Client: How does a nanobody grip a surface where lysines, an arginine and a glutamate surround exposed hydrophobic side chains? My target is a HAD family hydrolase from Alteromonadales.

Target sequence: MNLALFDFDGTITTHDTYTKFVLSHTTTFRLICGATILTPFILLYKCKLLPSSLLRILITKTAFKGVKVNTLASRAKKYANEYLPTVMRNEMVEKIKAHQKNGDRVIIVSASLSPYLVHWSSNMGVELICSELEEKDGKFTGTYVNGDCSGKRKVVNIKKHVDLSSFENIIAYGDTKEDLEMLALANIKFYRGVKM

Starting nanobody: QVQLQESGGGLVQPGGSLRLSCTASESLSNIFVVGWYRQISGKERELVARIYLSYGDTDYSDSVKGRFTITRDNTKNTVYLQMNSLKRGDTAVYYCNALGERDDQLLDIWGQGTQVTVSS

Folding the sequences together gives this model.
């Protein structure tokens, strides 16, 4: 049995799905306040002085802290069922299906958010490791259950999810430096669609 | 361009020790993971140990756990593999690999390999 690990944004998709989800599913008031508060951090990020993982943590907190889970749930499902199919890379969807036909275990490992990714992964019949939003008393706390799922956090979360020694081959697909630790787990690696 | 130089291989008796060194030609600041791999004659290259440079975590194959230790010298561009309680089955060519990224370009760099022979 083989294991296939896929990053989502940029690897399976043609576009960043996290930023679009946040911008389209946050109230106008939160967008204005968030843009004001986060401007210094966005500038630091654009100057390469702030990691993208930290910026995502800050954006997620400002966008969703205190938001009712029920308010977001149906819109997140709609986003997954209606928008995500429009940005899939056909060749990568076919690779997922080919792994499934081969009897391989397929896991998506992404910094993108659980409210929408759970629906996409369920529709595809694949397992999911991602940035999970913490809930308390029916509301989002603005924090992650297991941290931002990028870089080393991908490896930590993968090891919690599976026993890597139980697989004959590990195949991994990624497209940015945030995937390099995950790619290192694999004996067969693809970076931006090109075998390493 | 980053190059890796392995050293420290040789002939050793069963139960003996060796320390392998992997020295980079320049700073490891763009390198995220360094690994030691080995190729036993007639087999495919396999992971021995790796170190994640940003936070110091390590992984070992089951066959070397408790006997081998991977470490980094923070003052040098060098990663070490301390090999203790060597067995005849550890005889292989050992390779160092560095995985990183610079200016959106993948760095996937291999050393030339160093022979380790465990024989009485």
């Amino acid at each position: 049995m083989n294991l296939a690990l896929f990053d989502f944004d940029g690897t399976i998709t043609t576009h960043d799905t996290y930023t679009k989800f946040v911008l389209s599913h946050t109230t106008t008031f939160r967008l204005i306040c968030g843009a004001t508060i986060l401007t210094p951090f966005i500038l630091l990020y654009k100057c390469k002085l702030l990691p993208s993982s930290l910026l995502r943590i800050l954006i997620t907190k400002t966008a969703f802290k205190g938001v009712k889970v029920n308010t977001l749930a149906s819109r997140a499902k709609k986003y997954a069922n209606e928008y995500l199919p429009t940005v899939m890379r056909n060749e990568m969807v076919e690779k997922i299906k080919a792994h499934q036909k081969n009897g391989d275990r397929v896991i998506i490992v992404s910094a993108s958010l659980s409210p929408y990714l759970v629906h996409w992964s369920s529709n595809m019949g694949v397992e999911l490791i991602c940035s999970e939003l913490e809930e308390k008393d029916g509301k989002f706390t603005g924090t992650y259950v297991n941290g931002d799922c990028s870089g080393k956090r991908k490896v930590v979360n993968i090891k919690k999810h599976v026993d890597l020694s139980s697989f004959e081959n590990i195949i991994a697909y990624g497209d940015t430096k945030e995937d390099l630790e995950m790619l290192a787990l694999a004996n067969i690696k693809f970076y931006r669609g090109v075998k390493m | 361009q980053v190059q890796l130089q392995e050293s420290g291989g040789g002939l050793v008796q069963p139960g003996g020790s060796l320390r392998l060194s992997c020295t980079a030609s320049e700073s490891l600041s763009n390198i995220f993971v360094v690994g030691w791999y080995r190729q036993i004659s007639g087999k495919e290259r396999e992971l021995v140990a790796r170190i994640y440079l940003s936070y110091g975590d390590t992984d070992y194959s089951d066959s070397v756990k408790g006997r081998f230790t991977i470490t980094r010298d923070n003052t040098k561009n060098t990663v070490y593999l301390q090999m203790n309680s060597l067995k005849r089955g550890d005889t292989a060519v050992y390779y160092c690999n560095a995985l990183g990224e610079r200016d959106d370009q993948l760095l996937d760099i291999w050393g030339q390999g160093t022979q380790v022979t465990v024989s009485s």

Consultant: It has to cover the greasy parts without burying charges unpaired. The site spans helices, a strand and loops, with residues numbered sequentially along each chain. All structures and binding effects here are computed, not measured, and may be mistaken.

Client: Is S54V+Y55F+L99P favourable or unfavourable for binding?

Consultant: Strongly unfavourable, by prediction. In the starting binder, S54 grazes target E181, Y55 rests against target K152, and L99 in CDR3 covers target L180 and A184. The variant has no reliable modelled placement. Proline might distort CDR3, but the substitutions cannot be judged separately.

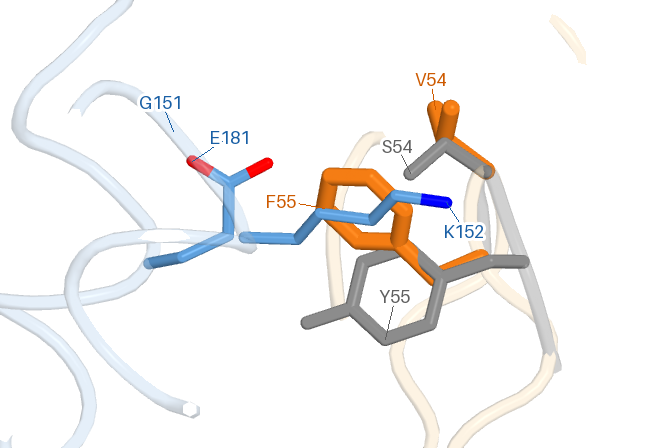
Y55F and S54V overlaid on the earlier pose near target G151, K152 and E181, with old side chains gray, new ones orange and target residues blue. In every panel, a dashed line is a polar contact in that particular model; some don't hold up in repeat predictions, and the text doesn't count them.

Client: Is F32A expected to increase affinity?

Consultant: Yes, a large increase is expected, making this the best design so far. In CDR1, phenylalanine touches target K177 and L180, while alanine touches only L180. Binder L99 now reaches target L183 and K189, and binder E101 reaches L180, although binder D108 leaves target M196. Removing the ring probably lets CDR3 settle against the helix.

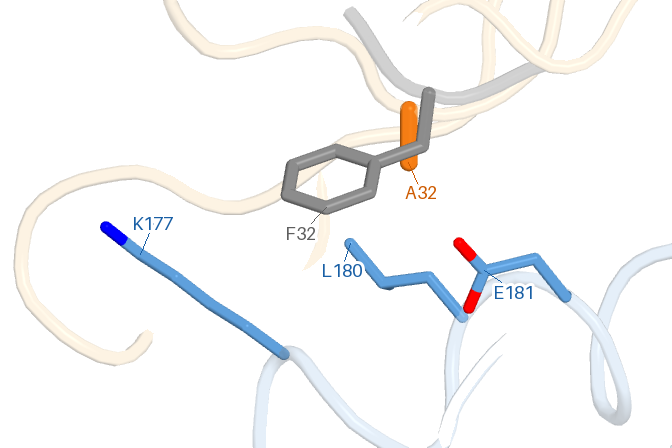
F32A beside target K177, L180 and E181.

Client: Would I regret ordering L106F on top of that?

Consultant: Probably; predicted binding gets much worse, so leucine stays. This CDR3 leucine lies against target Y191 and M196. Phenylalanine adds target L180, L183 and K189, and binder E101 gains a salt bridge to target R192, but binder L99 loses L183 and E101 loses L180. The ring may crowd its neighbours, though the contacts alone don't explain so large a drop.

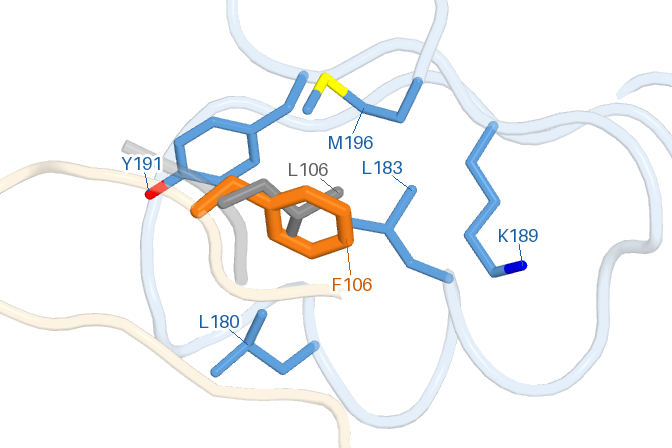
L106F among target L180, L183, K189, Y191 and M196.

Client: Say whether R50K+G100Y+E101D raises binding.

Consultant: It doesn't; it lowers predicted binding sharply and is set aside. Binder K50 keeps arginine's hydrogen bond to the target A184 backbone but loses the close packing there. Tyrosine at binder position 100 only skims target L180, as glycine does. The shorter D101 still touches target K177 but gives up that salt bridge and contact with target L180 and Y191. Lost reach is a plausible cause, though no substitution is isolated.

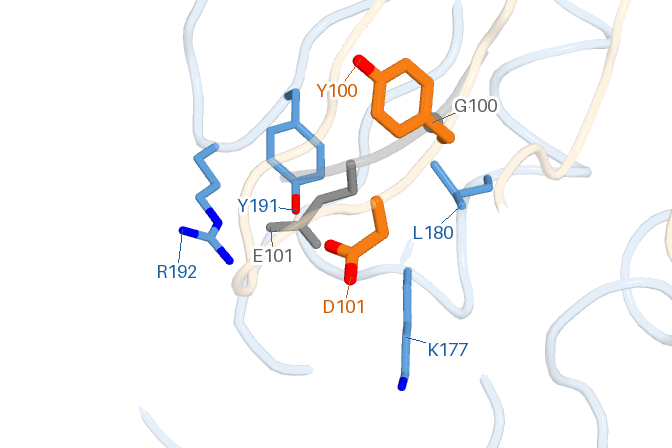
E101D and G100Y near target K177, L180, Y191 and R192.

Client: Is N30D+S54K+D104E favourable or unfavourable?

Consultant: Favourable in the prediction, and all three carry forward into the best design so far. Binder positions 30 and 54 make no lasting target contact before or after. In CDR3, E104 keeps aspartate's packing and salt bridge with target R192 but loses a backbone hydrogen bond, while binder L106 gains target K189. These shifts don't clearly explain the gain, and no single substitution earns the credit.

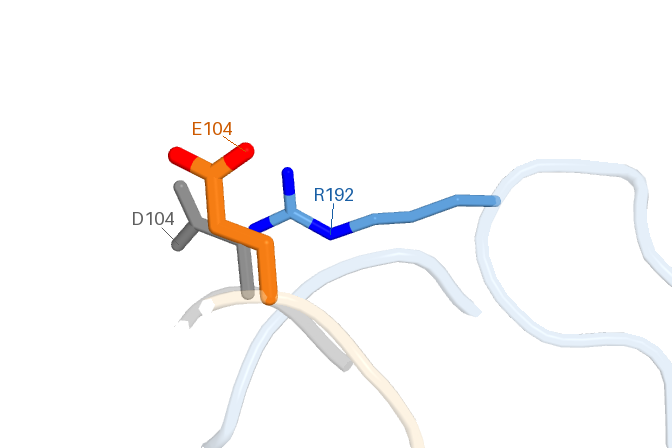
D104E beside target R192.

Client: Is L99Y+E101P+D108E expected to increase affinity?

Consultant: No; a large decrease is expected, and the variant is dropped. Beforehand, binder L99 contacts target L183, A184 and K189, while binder E101 and D108 form salt bridges with target K177 and K189 respectively. No dependable complex emerges afterwards. Added bulk, a removed charge and a stiffer backbone could each upset CDR3.

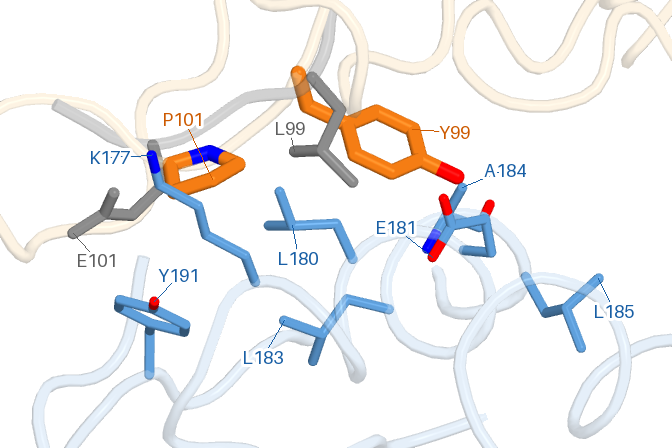
L99Y and E101P overlaid on the earlier pose, with target K177, L180, E181, L183, A184, L185 and Y191.

Client: Is V33F+Y52K+L106T something I'd regret ordering?

Consultant: Probably; modelled binding is far worse, so none is kept. Binder V33 normally sits against target E181 and A184, binder Y52 against V155 and E181, and binder L106 against K189, Y191 and M196. The variant's position is uncertain. Enlarging one packing residue while making the others more polar may spoil the fit.

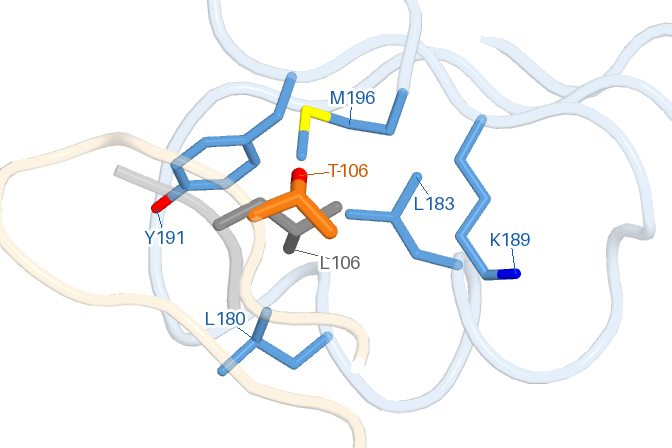
L106T overlaid on the earlier pose, with target L180, L183, K189, Y191 and M196.

Client: Say whether Y55D raises binding.

Consultant: It does, by prediction, and it joins the best design so far. The CDR2 tyrosine touches target K152 and E181 and hydrogen-bonds to the K152 backbone. Aspartate trades those for a salt bridge with K152. Binder Y52 also gains contact with that lysine, while binder L106 loses target K189. A compact acid seems to suit the exposed positive charge better than a ring.

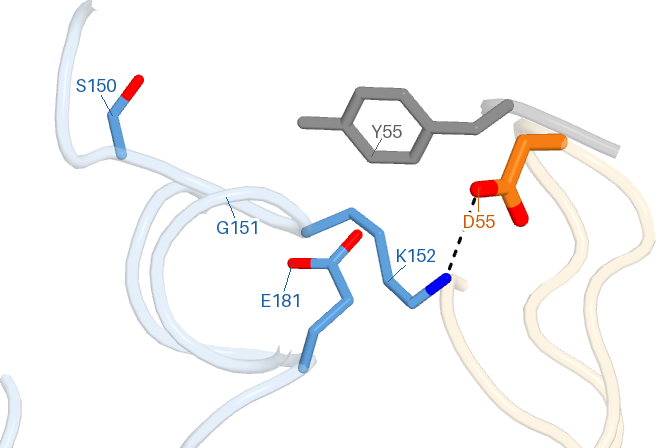
Y55D near target S150, G151, K152 and E181.

Client: Is L106I favourable or unfavourable?

Consultant: Neither; it looks neutral in the prediction, so leucine remains. Isoleucine touches the same target residues, Y191 and M196. Binder D108 gains M196, while binder L99 loses target K189, and binder E101 loses target L180 and its salt bridge to K177. The position apparently accepts another aliphatic side chain of the same size.

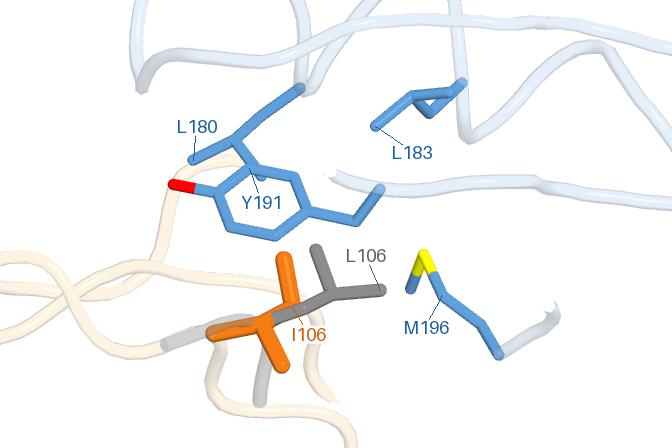
L106I among target L180, L183, Y191 and M196.

Client: Is G100N+E101P+D108F expected to increase affinity?

Consultant: No; a steep decrease is expected, and nothing carries forward. Binder G100 only brushes target L180, but E101 and D108 supply the acids that pair with target K177 and K189. The variant removes both and has no trustworthy placement. Replacing glycine and adding proline could also reshape the loop, so charge may be only part of it.

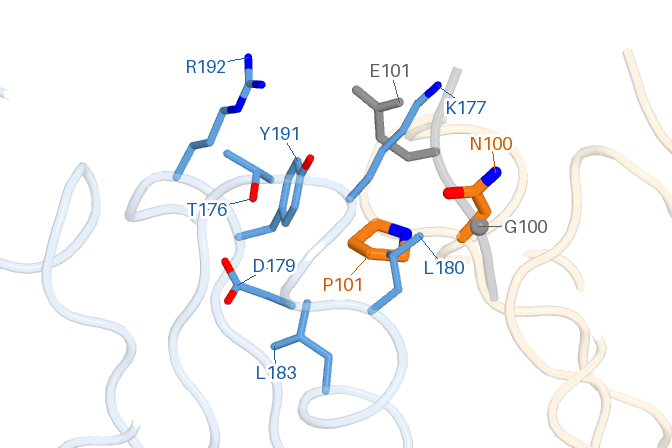
E101P and G100N overlaid on the earlier pose, with target T176, K177, D179, L180, L183, Y191 and R192.

Client: Would I regret ordering Y52W+D55F+G100V?

Consultant: Probably; predicted binding falls a long way, so it is discarded. Binder Y52 fits against target K152, V155 and E181, binder D55 pairs with K152, and binder G100 lies at the edge of target L180. The new contacts cannot be placed with confidence. Every substitution adds bulk and one removes an acid, and either change could be responsible.

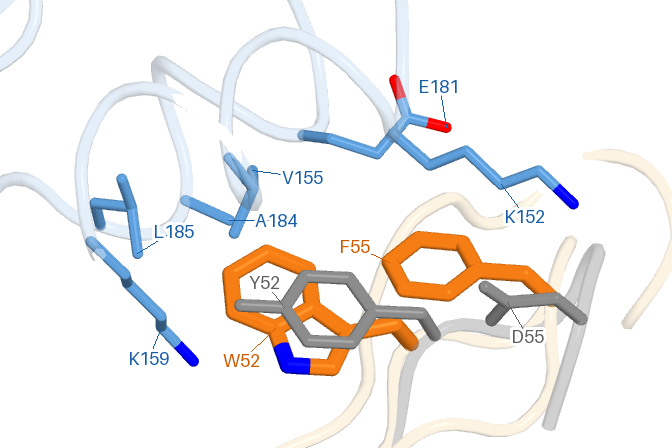
Y52W and D55F near target K152, V155, K159, E181, A184 and L185.

Client: Say whether E104W raises binding.

Consultant: It doesn't; predicted binding is about flat, and glutamate stays. In the best design so far, E104 lies against target R192 with both a salt bridge and a backbone hydrogen bond. Tryptophan keeps only the packing. An aromatic face against arginine may compensate, or those polar bonds may contribute little.

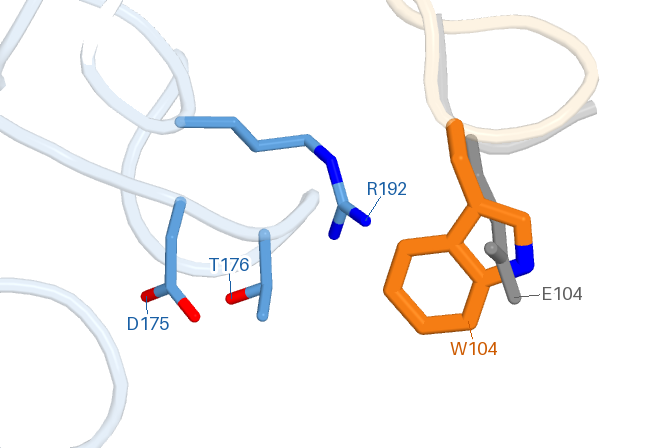
E104W near target D175, T176 and R192.

Client: Is D57V favourable or unfavourable?

Consultant: Strongly unfavourable in the prediction, so aspartate is retained. This CDR2 residue touches target K152 and forms a salt bridge with it, whereas valine only touches it. Binder R50 also ends up near the like-charged target K159, and binder Y52 loses target V155. With just one substitution involved, this is good evidence that the lysine-rich edge favours an acid here.

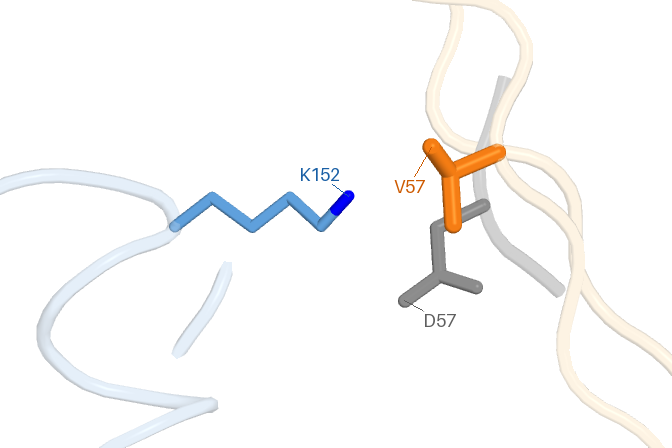
D57V beside target K152.

Client: Is R50Y+Y52I+E101Y expected to increase affinity?

Consultant: No; a large decrease is expected, and it is not adopted. Binder Y50 touches target A184 but loses arginine's hydrogen bond to that backbone and its contact with L185. Binder I52 keeps target K152 and E181 but misses V155. Binder Y101 trades the K177 salt bridge and L180 contact for packing against target T176 and a hydrogen bond to R192, while binder E104 lets go of R192.

Framework residues Y37 and L47 reach target A184 and L185 respectively, but binder D62 approaches the like-charged target D163. Together this suggests a shifted, poorer fit.

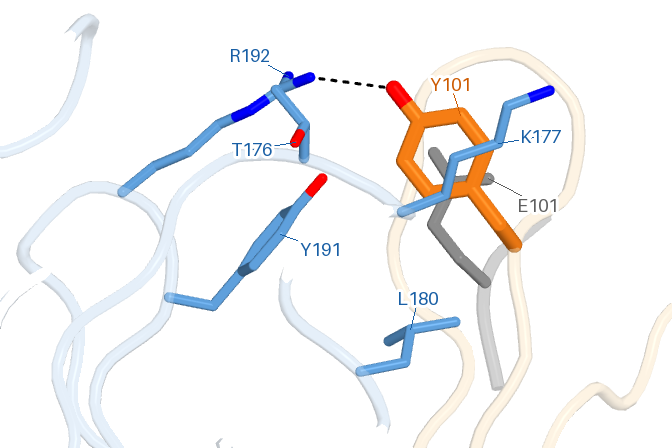
E101Y near target T176, K177, L180, Y191 and R192.

Client: Is D59S+L99T+L106I something I'd regret ordering?

Consultant: Probably; computed binding is much worse, with no convincing placement. Beforehand, binder D59 pairs with target K159, binder L99 covers L180, L183, A184 and K189, and binder L106 meets Y191 and M196. Since L106I alone looks neutral, suspicion falls on the missing acid, the smaller and more polar residue at 99, or the combination.

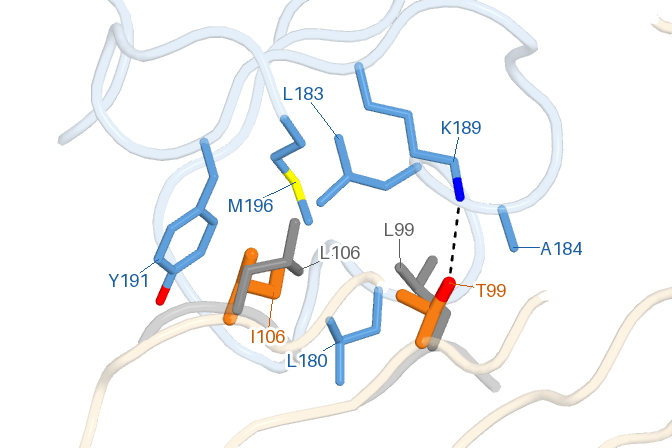
L106I and L99T overlaid on the earlier pose, with target L180, L183, A184, K189, Y191 and M196.

Client: Which design comes out best overall?

Consultant: The one carrying N30D+F32A+S54K+Y55D+D104E. It is predicted to bind far better than the start, with a confidently modelled interface.

Final nanobody: QVQLQESGGGLVQPGGSLRLSCTASESLSDIAVVGWYRQISGKERELVARIYLKDGDTDYSDSVKGRFTITRDNTKNTVYLQMNSLKRGDTAVYYCNALGERDEQLLDIWGQGTQVTVSS

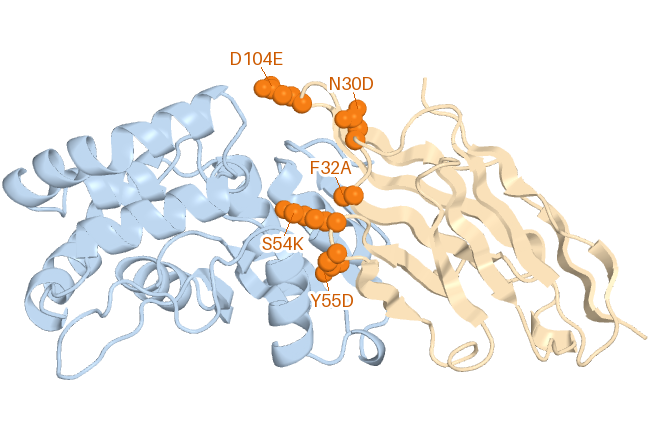
The final complex, with the target pale blue, the binder pale orange and side chains that differ from the start as orange spheres.

Client: What does this target want from a binder?

Consultant: The predictions favour a compact hydrophobic centre ringed by acids. Binder A32, V33 and L99 cover the target helix around L180 and A184, binder R50 hydrogen-bonds to the A184 backbone, and binder Y52 lies against target V155. Around them, binder D55 and D57 pair with target K152, D59 with K159, E101 with K177, and D108 with K189.

Single substitutions give the firmest guidance: a small side chain at binder position 32, aspartates at 55 and 57, and leucine or isoleucine at 106, against target Y191 and M196. Position 104 accepts glutamate or tryptophan beside target R192. The predictions argue against phenylalanine at 32 or 106 and against trading the acid at 57 for a hydrophobic residue. Proline in CDR3 and changes at 50, 52, 59, 99, 100, 101 or 108 also look risky, but that evidence comes only from combined substitutions.